Biochemist: The target is the sulfurtransferase complex subunit TusB from Acinetobacter: MLISTLFLIQSDYSSASTKLVQLQPLLQCSDSVVLMGDAVLHAQHDALQHVERLYVLDTDAALLTPQLPTHIQVISYAQFADICLAHTRCMSIK

The starting nanobody is: QVQLVESGGGLVQAGGSLRLSCAASGRTSGILEMGWFRQAPGKEREFVAVVFVSSGFTDYAHSVKGRFTISRDNAKNTVYLQMNSLKPEDTAVYYCAVAARGRGGRATEYWGQGTQVTVSS

The predicted pose of the binder on its target:
């Protein structure tokens, strides 16, 4: 039985790159990643290229406005709540 | 506690279509999301598509977006994957999966046994 984990990337901009590299080998196919706050500026990071369930809140998406990466889905707070409830656990990466 | 049975797999030529079905039974009242994953020989299982029960929100793997459509029956507890414009690289065992709220409110994942899809050139 797989455990699905929702990873919330809440790191500041300067530390987020290292956290994403550390996360990459831990991700399983049922896991999801949400980029939050300034971590959104790492949307194109190489460690995220293998993540199929990658989300950004609409309130943070303005930081991506000139170009929204095609592998990221923008979500509302209501959709975020649905995602949180559907995962076995939630881990904040700060 | 939730049993999942996939059907609809088979052999199809490139460019063709298939529709997969997954019927959920047992304790289905707590189902929060339903989705599809696939595993090709020698590869790790990968996400294909998901639908959230409450909002109807859907998400797709990049490689299938625009070609595959996930949907739910209005009578509930059955999820479908319409697969159009099939390519040989779509060849895999396709697994249905659900996340359901168990006792104590914690989500638990349930998996079907899979159905084979083979796309020939």
């Amino acid at each position: 039985m797989l455990i699905s984990t929702l990873f919330l990337i809440q790191s500041d901009y300067s530390s987020a790159s290292t956290k994403l590299v550390q996360l990459q080998p831990l991700l399983q196919c049922s896991d999801s990643v949400v980029l939050m706050g300034d971590a959104v500026l790492h949307a194109q990071h190489d460690a995220l290229q293998h993540v199929e369930r990658l989300y950004v809140l609409d309130t943070d998406a303005a930081l991506l406005t000139p170009q929204l990466p095609t592998h990221i889905q923008v979500i509302s707070y209501a959709q975020f709540a649905d995602i949180c409830l559907a995962h076995t656990r939630c881990m904040s990466i700060k | 506690q939730v049993q999942l049975v996939e059907s609809g797999g088979g052999l199809v030529q490139a460019g063709g279509s298939l529709r997969l079905s997954c019927a959920a039974s047992g304790r289905t009242s707590g189902i929060l999301e339903m989705g599809w994953f696939r595993q090709a020989p020698g590869k790790e299982r990968e996400f294909v598509a998901v639908v959230f029960v409450s909002s109807g929100f859907t998400d797709y793997a990049h490689s299938v977006k625009g070609r595959f459509t996930i949907s739910r029956d209005n009578a509930k507890n059955t999820v479908y994957l319409q697969m159009n414009s099939l390519k040989p690289e779509d060849t895999a065992v396709y697994y249905c999966a659900v996340a359901a709220r168990g006792r104590g409110g914690r989500a638990t994942e349930y998996w079907g046994q899979g159905t084979q899809v083979t796309v020939s050139s």

Structural biologist: All structures and outcomes here are computed predictions, with no experimental check behind them.

Biochemist: The first trial is S55T in the nanobody's CDR2, numbering straight along each chain. What happens?

Structural biologist: The modelled interaction gets stronger. S55 already hydrogen-bonds to the target's D82. Threonine keeps that bond, adds one involving the backbone, and packs against the target's helical residues A78, Q79 and D82. Its extra methyl group probably improves the fit without sacrificing the hydroxyl. This variant becomes the working design.

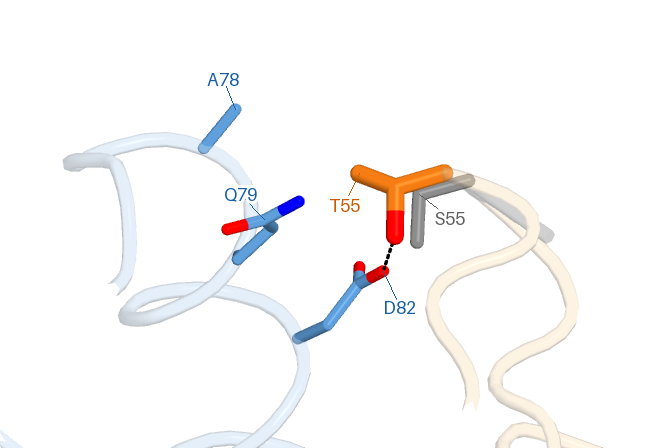
S55T beside the target's A78, Q79 and D82, with the old side chain gray, the new one orange and target residues blue. These views use one predicted model apiece and draw its polar contacts as dashes; only those that persist from model to model count as bonds in the text.

Biochemist: What about F57L, in the same loop?

Structural biologist: Predicted affinity is about level with the working design. F57 lies against the target's Y55, Q73, I75 and Q79. Leucine gives up Y55 but reaches I83, and the binder's R106 gains a hydrogen bond to the backbone of target T88. The aromatic ring seems replaceable, but with no gain, F57 stays.

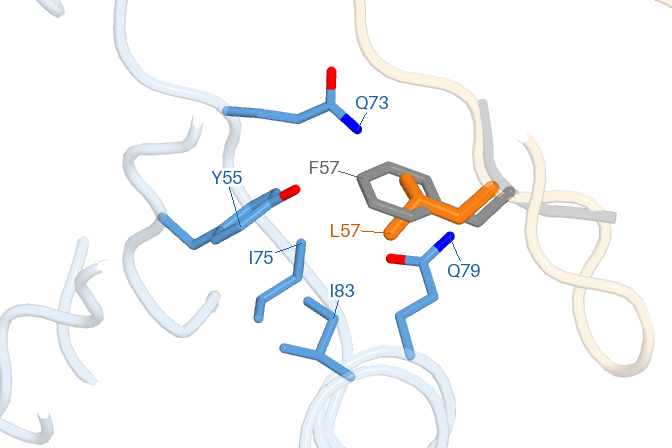
F57L among the target's Y55, Q73, I75, Q79 and I83.

Biochemist: And L32M, in CDR1?

Structural biologist: It scores about the same. Methionine covers the target's L85 and A86, just as leucine does. The binder's R101 picks up contacts with L85, while its A107 loses touch with A86. Either hydrophobic side chain appears to serve, and L32 is kept.

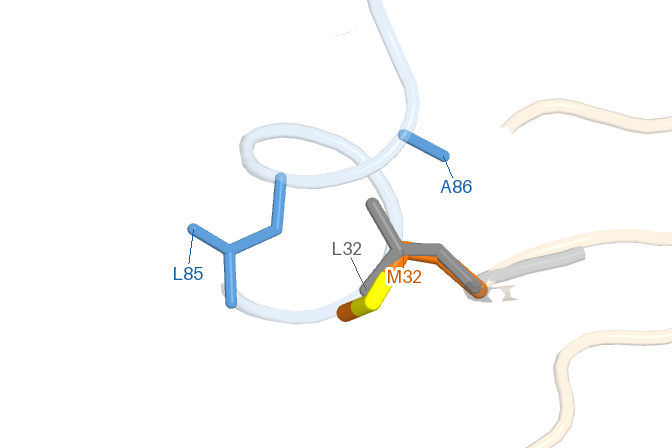
L32M next to the target's L85 and A86.

Biochemist: How does its neighbor respond to E33W?

Structural biologist: Predicted affinity falls sharply. E33 forms a salt bridge with the target's R53 and rests against A86. With tryptophan, the nanobody has no reliable placement, so I can't describe new contacts. Losing the charge pair is a plausible cause, though the added bulk could also matter.

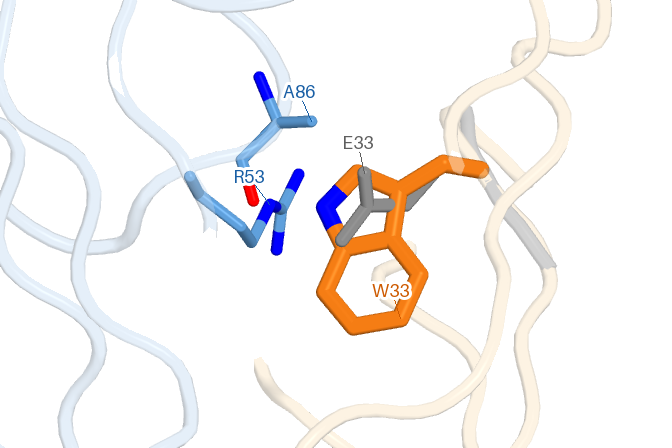
E33W, overlaid on the earlier design's pose, with the target's R53 and A86.

Biochemist: Back at binder position 55, what does T55V do?

Structural biologist: The modelled interaction gets much weaker. Valine has nearly the shape of threonine, with a methyl in place of the hydroxyl. Yet the hydrogen bonds to the target's D82 vanish, and the side chain only grazes Q79 and D82. That suggests the hydroxyl, shared by serine and threonine, is what seats this residue against the helix.

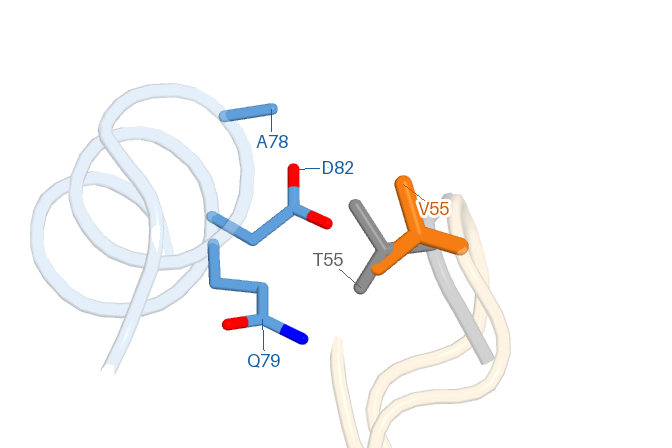
T55V beside the target's A78, Q79 and D82.

Biochemist: Where does F57M land?

Structural biologist: Roughly even with the working design. Methionine preserves the phenylalanine's contacts with the target's Y55, Q73, I75 and Q79, and adds I83. Its flexible, nonpolar chain can apparently follow the same surface, but the extra contact brings no predicted advantage, so F57 remains.

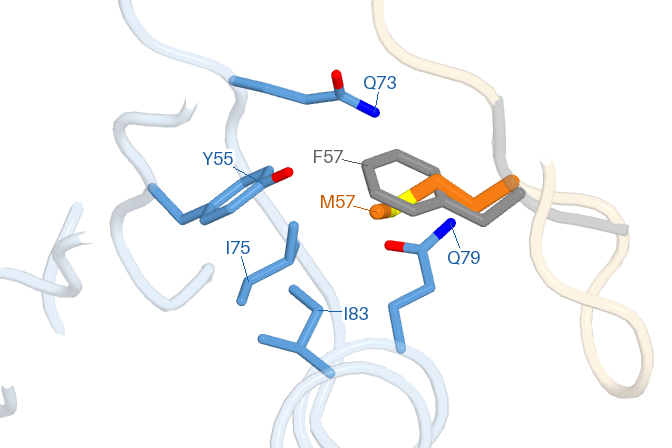
F57M among the target's Y55, Q73, I75, Q79 and I83.

Biochemist: And F57V?

Structural biologist: That scores far below the working design, and the complex no longer settles into a dependable arrangement. Valine is shorter than phenylalanine, leucine or methionine, and branches at the beta carbon, right beside the backbone. It may be unable to span the target surface from I75 to Q79.

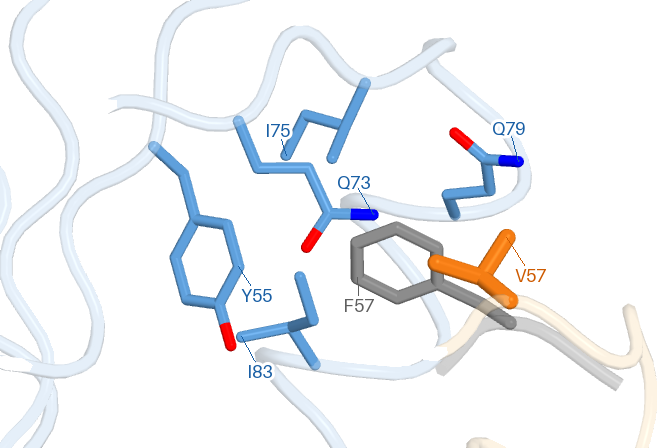
F57V with the target's Y55, Q73, I75, Q79 and I83.

Biochemist: In CDR3, what comes of E109N?

Structural biologist: Predicted affinity rises. The glutamate hydrogen-bonds to the target's S4. Asparagine does so too and also bonds to the backbone of L2, while the binder's W111 gains packing against target M1. A shorter, neutral amide that can both donate and accept hydrogen bonds seems better suited to the target's N-terminal stretch. The working design now carries S55T/E109N.

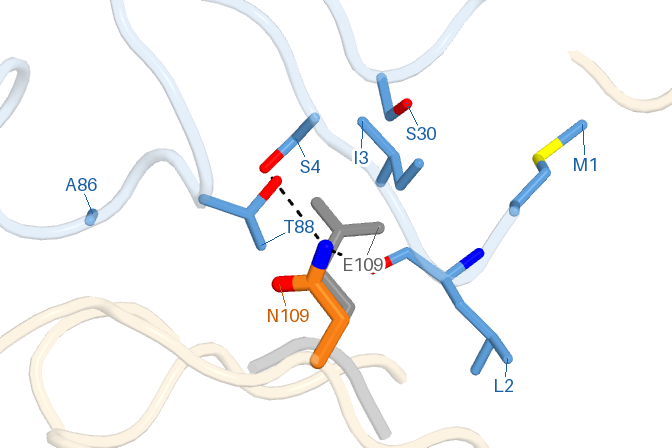
E109N with the target's M1, L2, I3, S4, S30, A86 and T88.

Biochemist: On that background, how does F57I fare?

Structural biologist: It is computed to be strongly unfavorable. Of the phenylalanine's partners on the target, isoleucine retains only Q79. A new hydrogen bond from the binder's K65 to the backbone of target T70 doesn't compensate. Since its isomer leucine is tolerated, shape is the likely problem: isoleucine, like valine, is beta-branched.

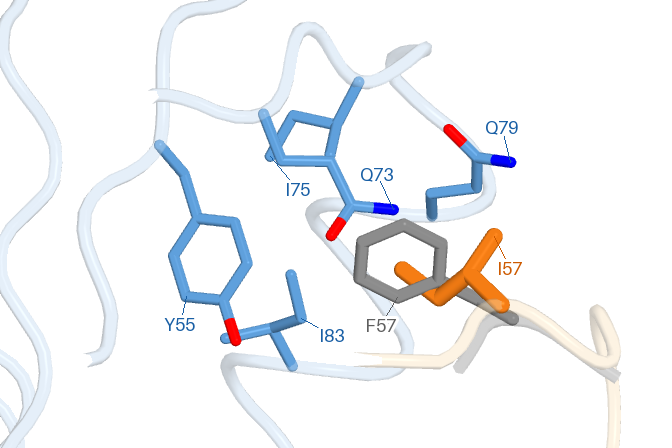
F57I among the target's Y55, Q73, I75, Q79 and I83.

Biochemist: What does F57R give?

Structural biologist: A large drop in predicted affinity, with no trustworthy binding position. Arginine has length and no beta branch, but it would bring a charged group to where the ring meets the target's Y55 and I75. I infer that this site needs nonpolar character as well as the appropriate shape.

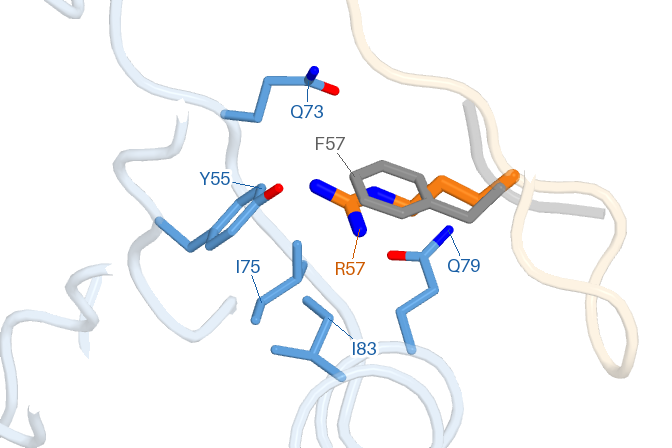
F57R, overlaid on the earlier design's pose, with the target's Y55, Q73, I75, Q79 and I83.

Biochemist: Returning to CDR1, what about E33V?

Structural biologist: The modelled interaction weakens greatly, and the docking is again too uncertain to interpret. Valine is small, so excess bulk can't explain both this and the tryptophan result. Both substitutions remove the carboxylate that pairs with the target's R53, which points to that salt bridge as an anchor.

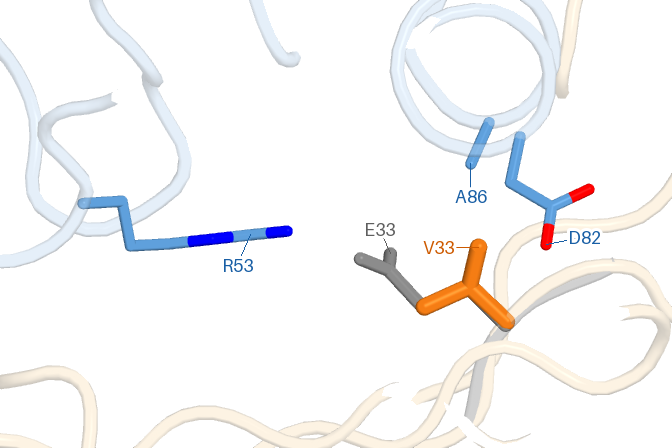
E33V, overlaid on the earlier design's pose, with the target's R53, D82 and A86.

Biochemist: What is the effect of F52W in CDR2?

Structural biologist: It scores well below the working design, by a wide margin. F52 sits against the target's helix at D82, I83 and A86, whereas the tryptophan variant finds no convincing fit. The larger double ring may not be accommodated there, though without a dependable structure that remains a guess.

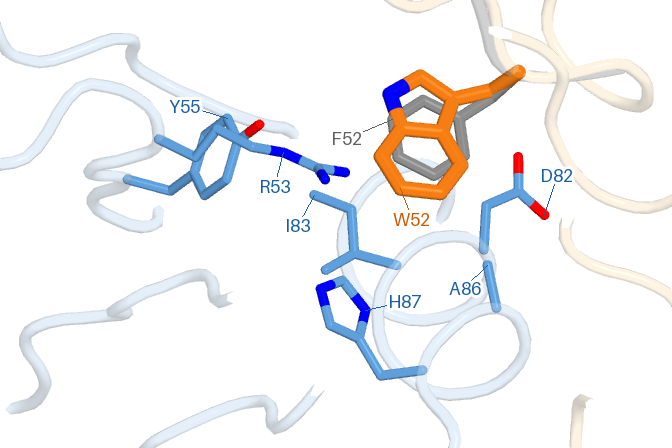
F52W with the target's R53, Y55, D82, I83, A86 and H87.

Biochemist: And S54G, two residues along?

Structural biologist: Predicted affinity hardly moves. Serine only brushes the target's D82, and so does glycine, so this side chain probably contributes little. Elsewhere, the binder's R106 bonds to the backbone of target T88 and its N109 packs against L2, without any net benefit. S54 stays.

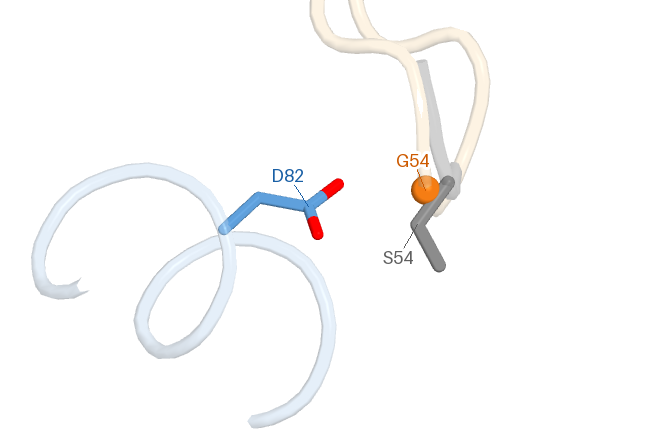
S54G near the target's D82.

Biochemist: How about A99R in CDR3?

Structural biologist: The substitution is computed to be very unfavorable. Alanine simply rests on the target's A86. Arginine keeps that contact and hydrogen-bonds to the target's H87 and the backbones of S30 and A86. However, it also puts a positive charge near the target's R53, and the binder's N109 loses its bond to S4. Repulsion and that disturbance plausibly outweigh the new bonds.

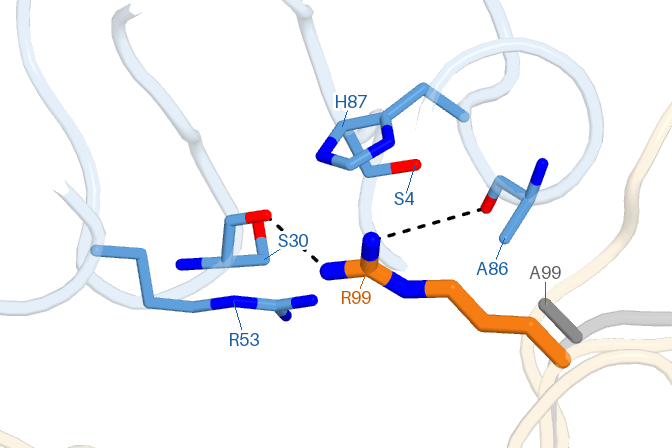
A99R among the target's S4, S30, R53, A86 and H87.

Biochemist: What happens with R106H, in the same loop?

Structural biologist: The modelled interaction is essentially unchanged. In the working design, R106 only skims the target's T88, and histidine makes no consistent contact. The position looks peripheral, which fits the lack of gain when R106 bonds to T88 in other variants. The arginine is retained.

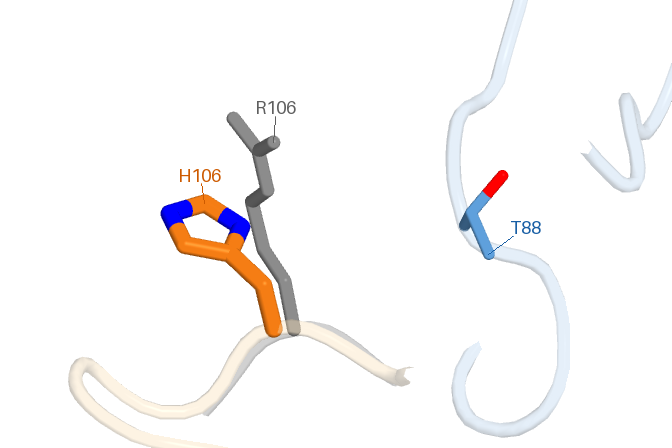
R106H near the target's T88.

Biochemist: And next door, A107W?

Structural biologist: Predicted affinity falls steeply. Alanine touches the target's A86, while tryptophan instead lies against H87 and T88 and bonds to the backbones of L85 and H87. Meanwhile the binder's R45 and W111 lose their hold on target M1, although T108 gains packing on M1 and W111 on L2. The bulky ring seems to rearrange the neighboring interface at a net cost.

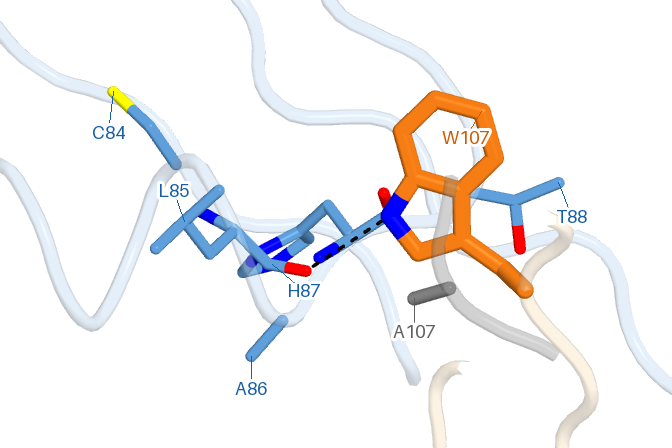
A107W with the target's C84, L85, A86, H87 and T88.

Biochemist: Which design comes out best overall?

Structural biologist: The one carrying S55T/E109N. It scores far above the starting nanobody, and its interface is predicted with confidence. Its sequence is: QVQLVESGGGLVQAGGSLRLSCAASGRTSGILEMGWFRQAPGKEREFVAVVFVSTGFTDYAHSVKGRFTISRDNAKNTVYLQMNSLKPEDTAVYYCAVAARGRGGRATNYWGQGTQVTVSS

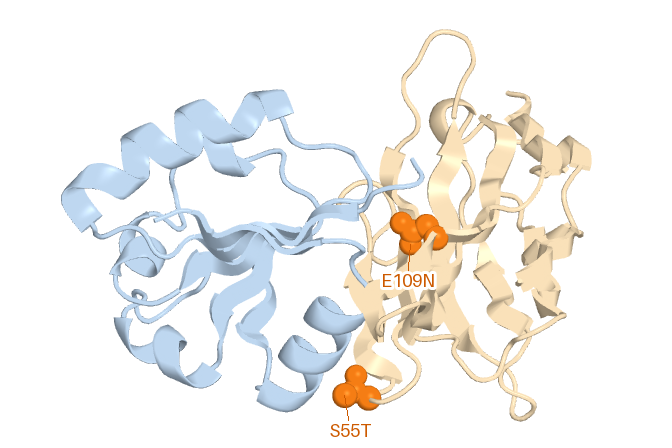
The whole final complex, with the target pale blue, the binder pale orange and the side chains that differ from the start as orange spheres.

Biochemist: So what does this target want from a binder?

Structural biologist: The predictions favor well-placed polar groups at three binder positions: glutamate at 33 to pair with the target's R53, threonine at 55 to hydrogen-bond to D82 and pack on its helix, and asparagine at 109 to engage S4 and the L2 backbone.

Around these, they favor closely fitted nonpolar side chains. That means phenylalanine at binder position 52, phenylalanine, leucine or methionine at 57, leucine or methionine at 32, and alanine at 99 and 107, both against the target's A86. The binder's F37, R45, F47, D59, A61, H62 and W111 also make contact, but their preferences are untested. Its positions 54 and 106 appear more forgiving.

The predictions argue against removing the binder's acid at 33 or hydroxyl at 55, using beta-branched residues or arginine at 57, putting tryptophan at 52 or 107, and bringing a positive charge close to the target's R53. Extra contacts seem to help only when the surrounding fit and charge pairing survive.